User: The target is the acetolactate synthase 2 small subunit from Pasteurellaceae.

Target sequence: MTQTEMTIVANHRPEVLERILRVVRHRGFSVTRMKMLLENEKVWLDLTVIGERDVCRLVNQVAKLFDVVDVTCESCE

Starting antibody Fv, numbered sequentially along each chain: VH: QVQLVQSGAEVKKPGSSVKVSCKASGGSFNYYHISWVRQAPGQGLEYLGEVWMNNGEKNYNKKFKGRVTITADKSTSTAYMELSSLRSEDTAVYYCARTPKGFSRPSARLNYWGQGTMVTVSS VL: DVVMTQSPLSLPVTLGQPASISCRSSQSLLDSYGINQLNWFQQRPGQSPRRLIYKASNRASGVPDRFSGSGSGTDFTLKISRVEAEDVGVYYCMQGLHLPATFGQGTKLEIK

Modelled complex:
Amino acid sequence: MTQTEMTIVANHRPEVLERILRVVRHRGFSVTRMKMLLENEKVWLDLTVIGERDVCRLVNQVAKLFDVVDVTCESCE
Amino acid sequence: QVQLVQSGAEVKKPGSSVKVSCKASGGSFNYYHISWVRQAPGQGLEYLGEVWMNNGEKNYNKKFKGRVTITADKSTSTAYMELSSLRSEDTAVYYCARTPKGFSRPSARLNYWGQGTMVTVSS
Amino acid sequence: DVVMTQSPLSLPVTLGQPASISCRSSQSLLDSYGINQLNWFQQRPGQSPRRLIYKASNRASGVPDRFSGSGSGTDFTLKISRVEAEDVGVYYCMQGLHLPATFGQGTKLEIK
């Protein structure tokens, strides 16, 4: 299984982390590393995920979440 | 899909200044650094500095501090590099390159590069 | 400033044969998260540099699997398993962990 790293910037809302993690699980991925920082009224989230599905579809789904401002994934560029 | 497009080549006299632009397109927001790197003819790559496009924060290579000014225009997604007091040794191709900002990975990564801008300094 | 030292600086290779380029840094490139922040770039004649490898061993998008990176700490290697004509150019290692970012001298790969 390939590990993939992504950085997510989101509006600071109570439920935003849970929504992101729900999408990750729903797409069949597991989180192996996570760091979160609140800075300048934004949540910055660095995730490492593993799974057998196309991770770039996961990235696209996370990017569609209302409170998600940006998603960066170097392997999907 | 990410593109960095730089302004055209310039010929300058010693003692003058040059300002090179780098317009970023593609991607959703200004959550990246634009770095400037130069390459003299037949030589290697040399880092000049960078700007955080979101808020204008800058870092300079101290070798060039005082002569280089790097700025950002968030509304047009354009970064600028100005080099003053030009000398013949400043003749080089000047590149812009991009690093997405990630708080847990604070390093320049330069994942996308512009086409380069030739600056020739001659009397 | 962190010094990046490449060897060899000139690398003539027969088509279809492997190539190997070494890069040493004067300081460790392991970041606080245990990730080696070492990049490899290719610059074909007349072109801008393009990133081949990031984080020491990850291929950038669109880079053929004949390119591989390895190493940790201060010693890193770029390998091309079978050199093709399109691989001609100059290869640079770079660190951006310890500002200012610094590059190796470059390794010119040529077909003999």

Model: Every effect on binding described here, like every structure, is computed rather than measured.

User: In round 1, is H:Tyr31Thr + H:Phe103Tyr + L:Ser61Tyr likely to strengthen binding? H: and L: mark the binder's heavy and light chains; target residues have no prefix. H:Tyr31 rests on Val9, Trp44 and Val69, H:Phe103 covers Lys35 to Leu37 and Trp44 to Asp46, and L:Ser61 hydrogen-bonds to the Glu77 backbone.

Model: No, it probably weakens it, so the starting design remains the baseline. No reliable bound structure emerges. Disturbing two neighbours of Trp44 may be costly, but no single change can be blamed.

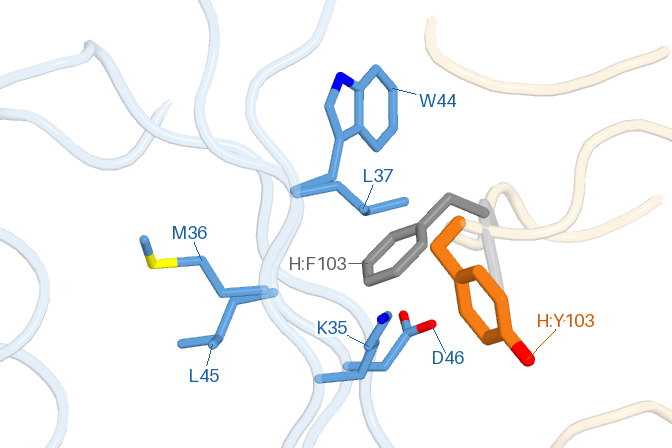
H:Phe103Tyr beside Lys35, Leu37, Trp44 and Asp46, with the old side chain gray, the new one orange and target residues blue. Only one of the repeated predictions is pictured each time, with dashes for its possible hydrogen bonds; only those that persist from model to model count as bonds in the text.

User: Is binding lower or higher after H:Lys101Arg? This CDR-H3 lysine lies against Trp44.

Model: Neither; it is predicted to be essentially the same, and the baseline stays. Arginine trades the Trp44 contact for a salt bridge with Glu39, perhaps an even exchange.

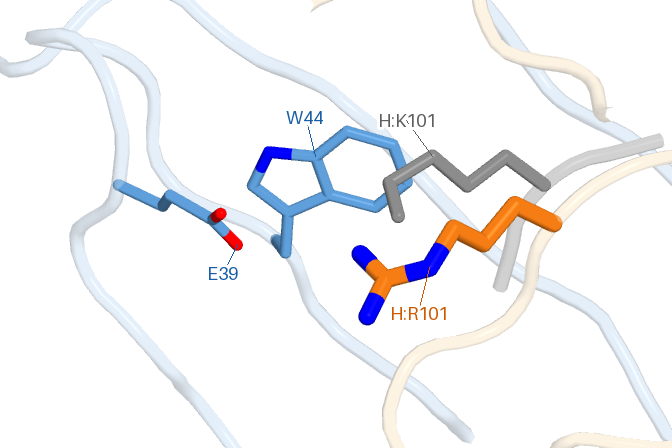
H:Lys101Arg with Glu39 and Trp44.

User: Identify the impact of H:Tyr31Trp + H:Arg98His + H:Pro100Leu + H:Phe103Tyr. Both original aromatics touch Trp44, H:Arg98 pairs with Glu77, and H:Pro100 sits on Thr72.

Model: Predicted binding strength decreases, and the changes are dropped. The variant cannot be placed reliably, leaving its contacts unknown. As in round 1, H:Tyr31 and H:Phe103 change together, which suggests a sensitive patch without isolating either.

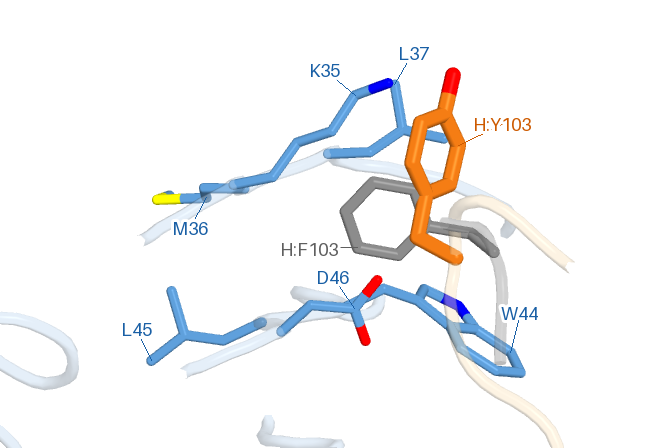
H:Phe103Tyr against Lys35 to Leu37 and Trp44 to Asp46.

User: What's the effect of H:Tyr32His + H:Asn54Phe + H:Phe103Leu + L:Tyr33Lys? The first two positions lack lasting target contacts, H:Phe103 covers the Leu37 and Trp44 patch, and L:Tyr33 leans on Arg33 and Lys35.

Model: Positive, by prediction, making this the baseline. H:His32 reaches Thr72, and H:Phe54 spreads across Glu39, Asn40, Lys42 and Trp44. H:Leu103 keeps most of the old packing and hydrogen-bonds through its backbone to Asp46, which H:Ser104 releases. L:Lys33 pairs with Glu5 while touching Arg33. The added aromatic surface and charge pair plausibly help, though their shares are unknown.

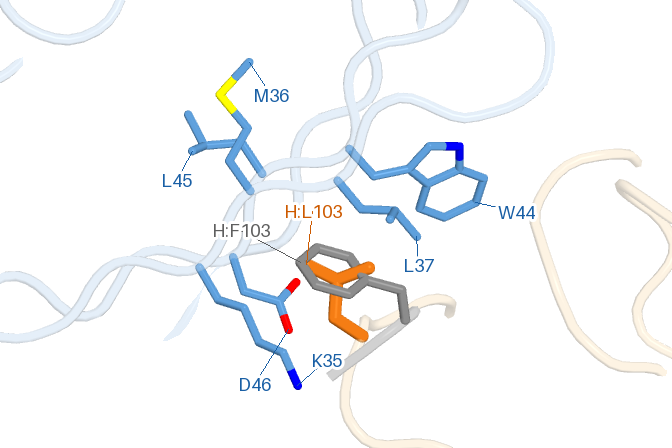
H:Phe103Leu among Lys35, Met36, Leu37, Trp44 and Asp46.

User: Is the H:Ser28Asn + H:Lys101Pro + H:Gly102Arg variant a stronger binder? H:Ser28 grazes Asp70, and H:Gly102 skims Thr7, Trp44 and Asp46. H:Lys101 now touches Val9 and Trp44, hydrogen-bonds to Thr7 and Thr72, and pairs with Asp70.

Model: No, it is expected to bind about as well, so the baseline holds. H:Asn28 stays marginal, H:Pro101 keeps Trp44 and the backbone bond to Thr7, and H:Arg102 pairs with Glu5. That salt bridge may offset the lost lysine contacts and a new close approach between the positive L:Lys33 and Arg33.

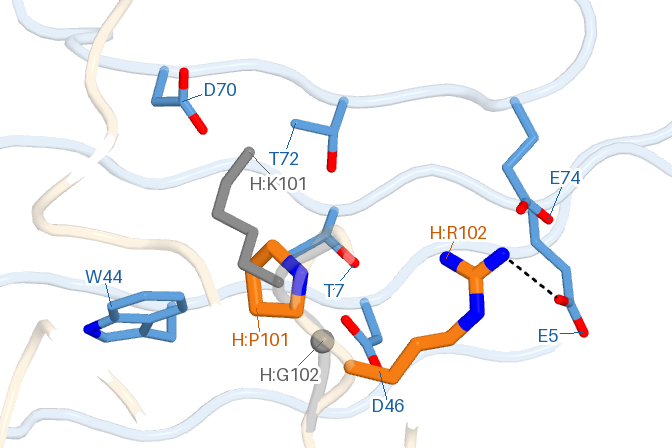
H:Lys101Pro + H:Gly102Arg near Glu5, Thr7, Trp44 and Asp70.

User: Is H:Phe54Met likely to strengthen binding? This CDR-H2 ring spans Glu39, Asn40, Lys42 and Trp44.

Model: No, probably neutral, and phenylalanine stays. Methionine retains Asn40 and Trp44, while H:Tyr112 gains contact with Glu77. A flexible hydrophobic side chain seems able to stand in for the ring.

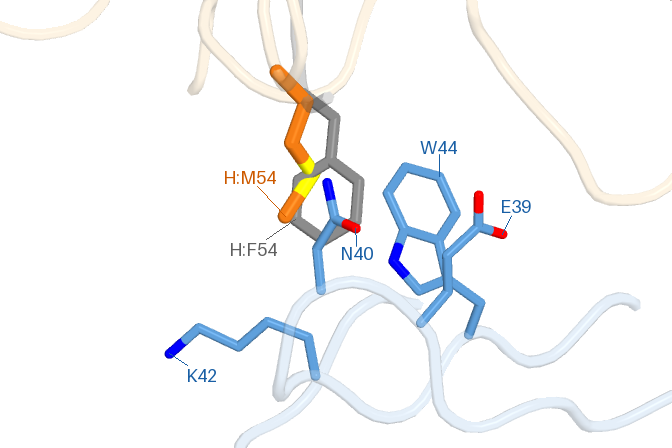
H:Phe54Met with Glu39, Asn40, Lys42 and Trp44.

User: Is binding lower or higher after H:Lys101Pro alone? The lysine contacts Thr7, Val9, Trp44, Asp70 and Thr72.

Model: Neither; modelled binding is essentially the same, leaving the baseline in place. Proline keeps the backbone bond to Thr7 and sits against Thr7, Trp44 and Thr72, while H:His32 leaves Thr72. The Asp70 salt bridge appears dispensable, possibly because pairing those charges barely repays removing their water.

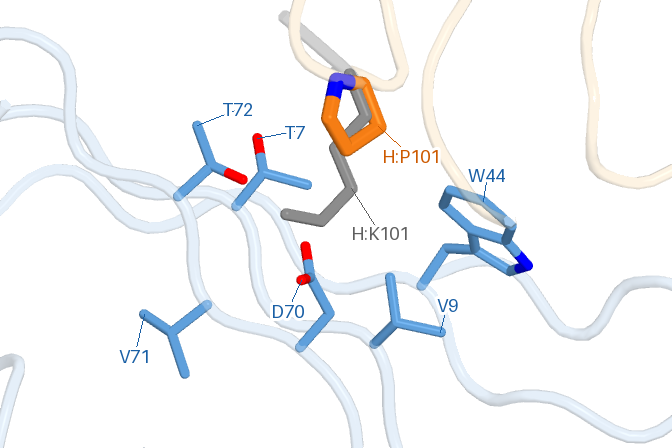
H:Lys101Pro amid Thr7, Trp44, Asp70 and Thr72.

User: Identify the impact of H:Ser28Arg + L:Tyr54Arg + L:Ser61Asp. H:Ser28 brushes Asp70. Framework residue L:Tyr54 lies on Glu74 and hydrogen-bonds to the Ser75 backbone, and L:Ser61 bonds to the Glu77 backbone.

Model: Computed binding strength decreases, so none is kept. L:Arg54 forms a salt bridge with Glu74, but both hydrogen bonds vanish. H:Arg28 only grazes Asp70, as L:Asp61 does Ser75 and Glu77. The lost bonds, or an aspartate facing this acidic stretch, may outweigh the new pair.

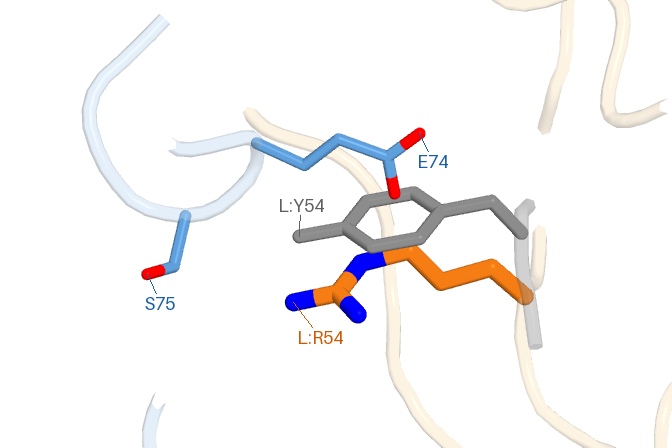
L:Tyr54Arg beside Glu74 and Ser75.

User: What's the effect of H:Ser28Asn + H:Trp52Leu + H:Ala108Val? H:Ser28 skims Asp70, H:Trp52 meets Trp44, and H:Ala108 has no stable target partner.

Model: Neutral, as predicted, and the baseline stands. H:Asn28 settles against Asp70, while neither H:Leu52 nor H:Val108 holds the target. H:Phe54 loses Glu39, Lys42 and Trp44. New contacts may compensate: H:Tyr31 with Lys42, H:Lys101 with Glu39, and H:Tyr112 with Glu77.

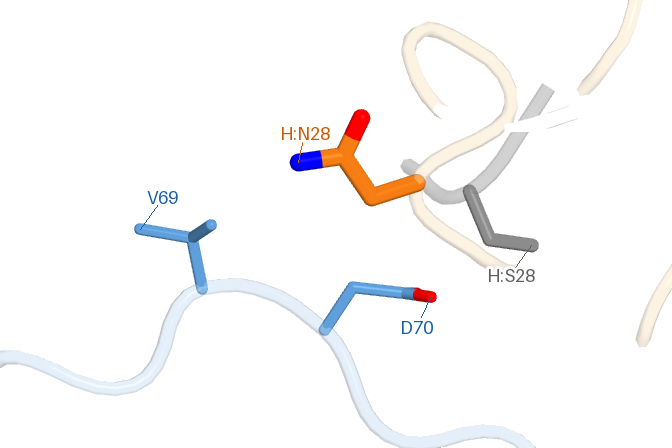
H:Ser28Asn near Val69 and Asp70.

User: Is the H:Lys101Thr + H:Gly102His + H:Asn111Tyr variant a stronger binder? H:Lys101 spans the surface around Thr7, Trp44 and Asp70, H:Gly102 makes only glancing contacts, and H:Asn111 hydrogen-bonds to Glu77.

Model: No, it's predicted to be weaker and is set aside. H:Thr101 touches just Trp44, H:His102 meets Asp46, and H:Tyr111 bonds to Glu74 while touching Glu77. Meanwhile L:Arg51 loses its Glu74 salt bridge, and H:Leu103 loses Met36. The added rings may unsettle useful neighbours.

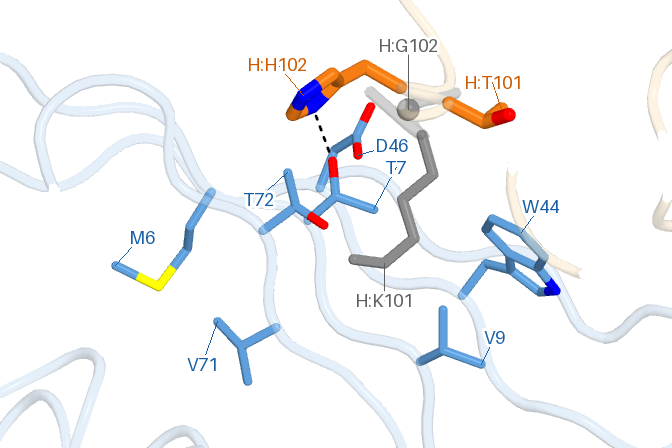
H:Lys101Thr + H:Gly102His with Thr7, Trp44, Asp46 and Thr72.

User: Is H:Lys101Arg + H:Leu103Trp + L:Lys55Arg likely to strengthen binding? H:Lys101 has those same contacts, H:Leu103 covers Lys35 to Leu37, Trp44 and Asp46, and L:Lys55 pairs with Glu5.

Model: No, probably neutral, so the baseline continues. H:Arg101 only brushes Thr7 and Trp44. H:Trp103 gains Glu39 and gives up Met36 and Trp44, but keeps Lys35, Leu37 and its backbone bond to Asp46. L:Arg55 preserves the Glu5 pair, and H:Ser104 bonds to Asp46 again. Gains and losses seem to cancel.

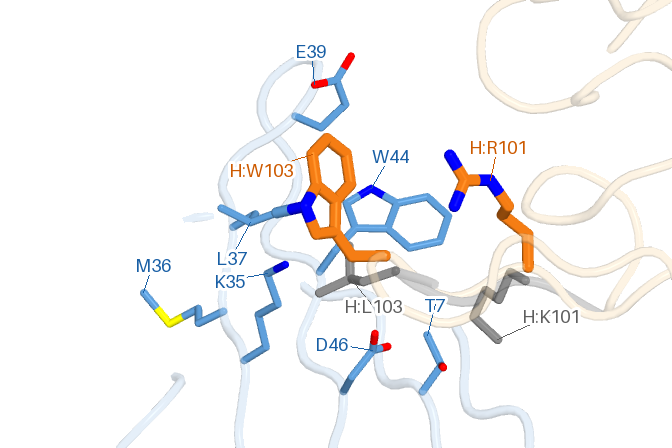
H:Leu103Trp + H:Lys101Arg among Thr7, Lys35, Leu37, Glu39 and Trp44.

User: Is binding lower or higher after H:Ser28Gly + H:Tyr31Asn + H:Asn111Gln? H:Ser28 grazes Asp70, H:Tyr31 rests on Val9, Trp44, Val69 and Asp70, and H:Asn111 bonds to Glu77.

Model: Far lower, by prediction, and the changes are discarded. There is no dependable bound arrangement to inspect. A small polar asparagine would cover that largely hydrophobic patch poorly, making H:Tyr31Asn a suspect, though the other changes could contribute.

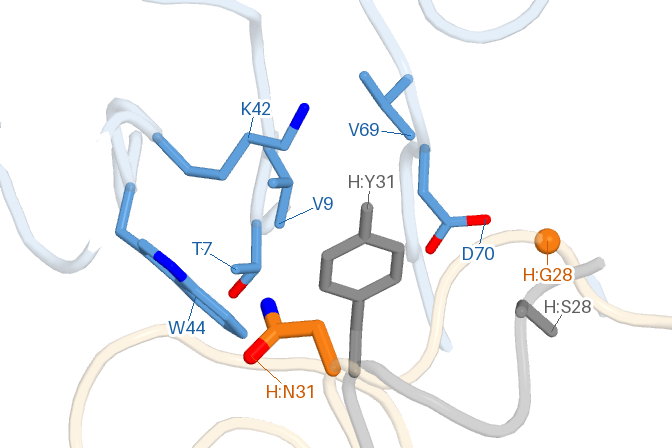
H:Tyr31Asn + H:Ser28Gly overlaid on the baseline's pose, near Val9, Trp44, Val69 and Asp70.

User: Identify the impact of H:Gly102Arg alone. The glycine lightly contacts Thr7, Trp44 and Asp46.

Model: Predicted binding strength is essentially unaffected, and the baseline stays. Here arginine pairs with Glu74, while L:Lys33 again comes close to Arg33. Repulsion between those positive charges might cancel the gain.

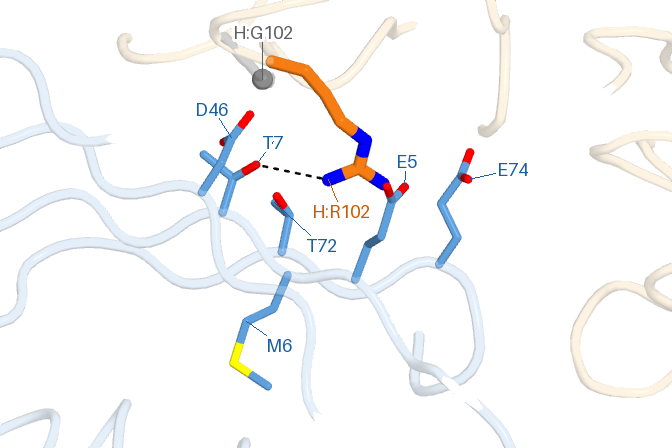
H:Gly102Arg with Glu5, Thr7, Asp46 and Glu74.

User: What's the effect of H:Lys101Ala? The lysine still engages Thr7, Val9, Trp44, Asp70 and Thr72.

Model: Positive, as computed, so alanine enters the baseline. It touches only Trp44, so the contacts don't explain the gain. A short side chain may avoid the cost of ordering and desolvating lysine, although proline's neutral result suggests that removing the charge is not enough.

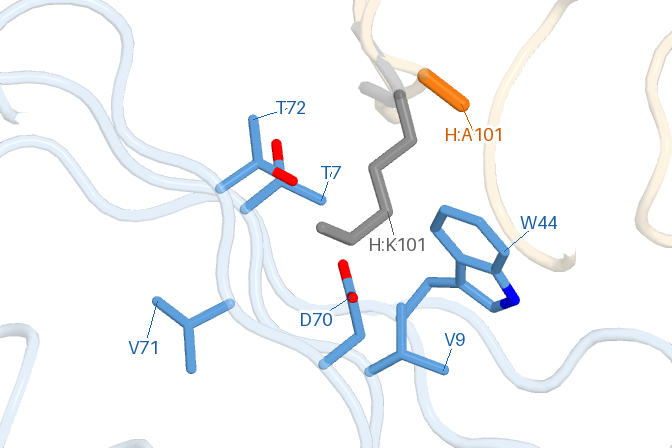
H:Lys101Ala amid Thr7, Val9, Trp44, Asp70 and Thr72.

User: Is the H:Met53Ala + H:Lys58Thr + L:Ile35Tyr variant a stronger binder? Neither CDR-H2 residue touches the target consistently, and L:Ile35 in CDR-L1 just reaches Glu5.

Model: Yes, it is predicted to be stronger, and becomes the baseline. L:Tyr35 lies against Glu5, and H:Pro100 gains Glu74, while H:Ala53 and H:Thr58 remain without steady contacts. The larger ring plausibly fills a gap, but the heavy-chain changes could also help indirectly.

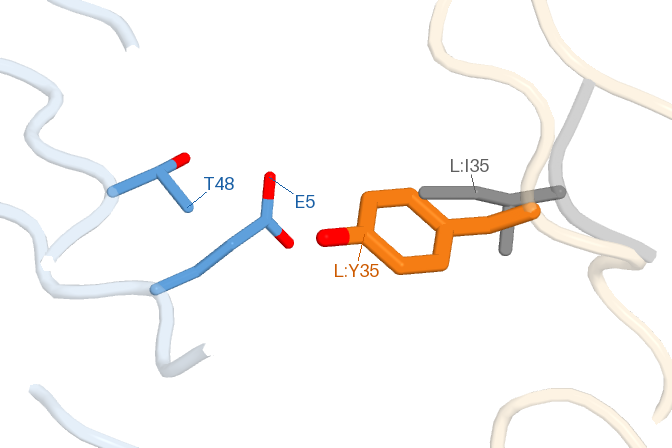
L:Ile35Tyr beside Glu5 and Thr48.

User: Is H:Gly102Arg + L:Ser32Asp + L:Lys33Tyr likely to strengthen binding? H:Gly102 skims Thr7, Trp44 and Asp46, L:Ser32 has no lasting contact, and L:Lys33 pairs with Glu5 while lying against Arg33.

Model: Yes, likely, and all three are kept. H:Arg102 pairs with Glu5 and touches Thr7, the restored L:Tyr33 rests on Arg33, and L:Asp32 finds no steady partner. H:Leu103 gains a backbone bond to Lys35 but loses its packing against Asp46, which H:Ser104 now hydrogen-bonds. H:Pro100 leaves Glu74. Since H:Gly102Arg alone is neutral on an earlier baseline, the benefit may come from engaging Glu5 while relieving repulsion at Arg33.

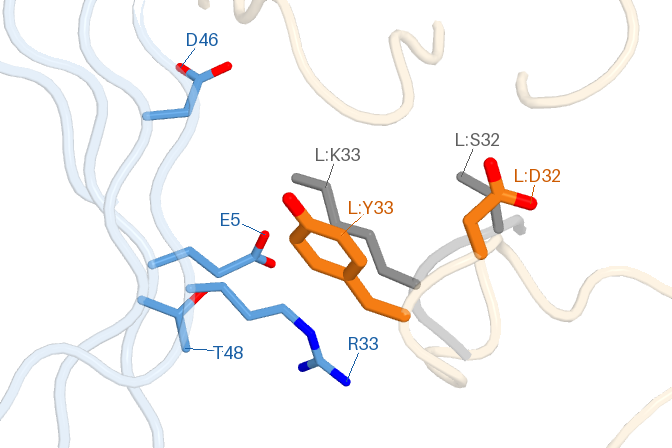
L:Lys33Tyr + L:Ser32Asp near Glu5, Arg33, Asp46 and Thr48.

User: Which design is best overall?

Model: The latest baseline, which is predicted to bind far better than the start and has a confidently modelled interface. It carries H:Tyr32His + H:Met53Ala + H:Asn54Phe + H:Lys58Thr + H:Lys101Ala + H:Gly102Arg + H:Phe103Leu + L:Ser32Asp + L:Ile35Tyr.

Its sequence: VH: QVQLVQSGAEVKKPGSSVKVSCKASGGSFNYHHISWVRQAPGQGLEYLGEVWAFNGETNYNKKFKGRVTITADKSTSTAYMELSSLRSEDTAVYYCARTPARLSRPSARLNYWGQGTMVTVSS VL: DVVMTQSPLSLPVTLGQPASISCRSSQSLLDDYGYNQLNWFQQRPGQSPRRLIYKASNRASGVPDRFSGSGSGTDFTLKISRVEAEDVGVYYCMQGLHLPATFGQGTKLEIK

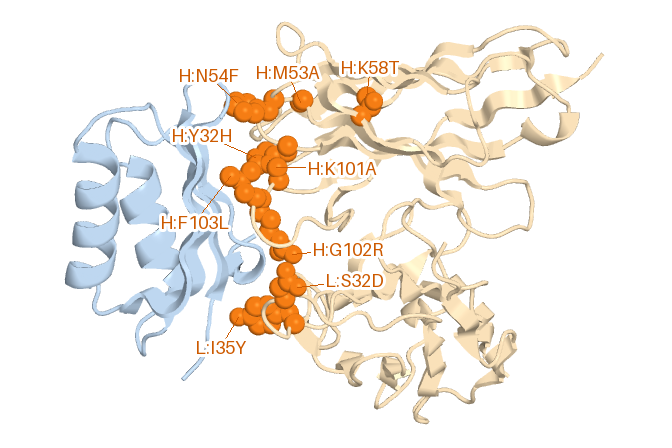
The whole final complex, with the target pale blue, the binder pale orange and side chains that differ from the start as orange spheres.

User: What does this target want from a binder?

Model: The predictions favor hydrophobic cover on the strands around Trp44, supplied by H:Tyr31, H:Trp52, phenylalanine or methionine at H:54, a small alanine at H:101, and H:Leu103. Hydrogen bonds from H:Leu103 and H:Ser104 secure Asp46.

They also favor positive charges facing the glutamates: H:Arg102, H:Arg105 and L:Lys55 at Glu5, and H:Arg109 and L:Arg51 at Glu74. Tyrosine suits L:33 and L:35, while the uncharged L:Tyr54, L:Ser61 and H:Asn111 provide hydrogen bonds around Ser75 and Glu77.

Avoid replacing H:Tyr31 or those uncharged partners, since every variant doing so has weaker predicted binding, and be wary of positive charge beside Arg33. Most of this is inferred from grouped changes; only H:Lys101Ala shows a predicted gain on its own.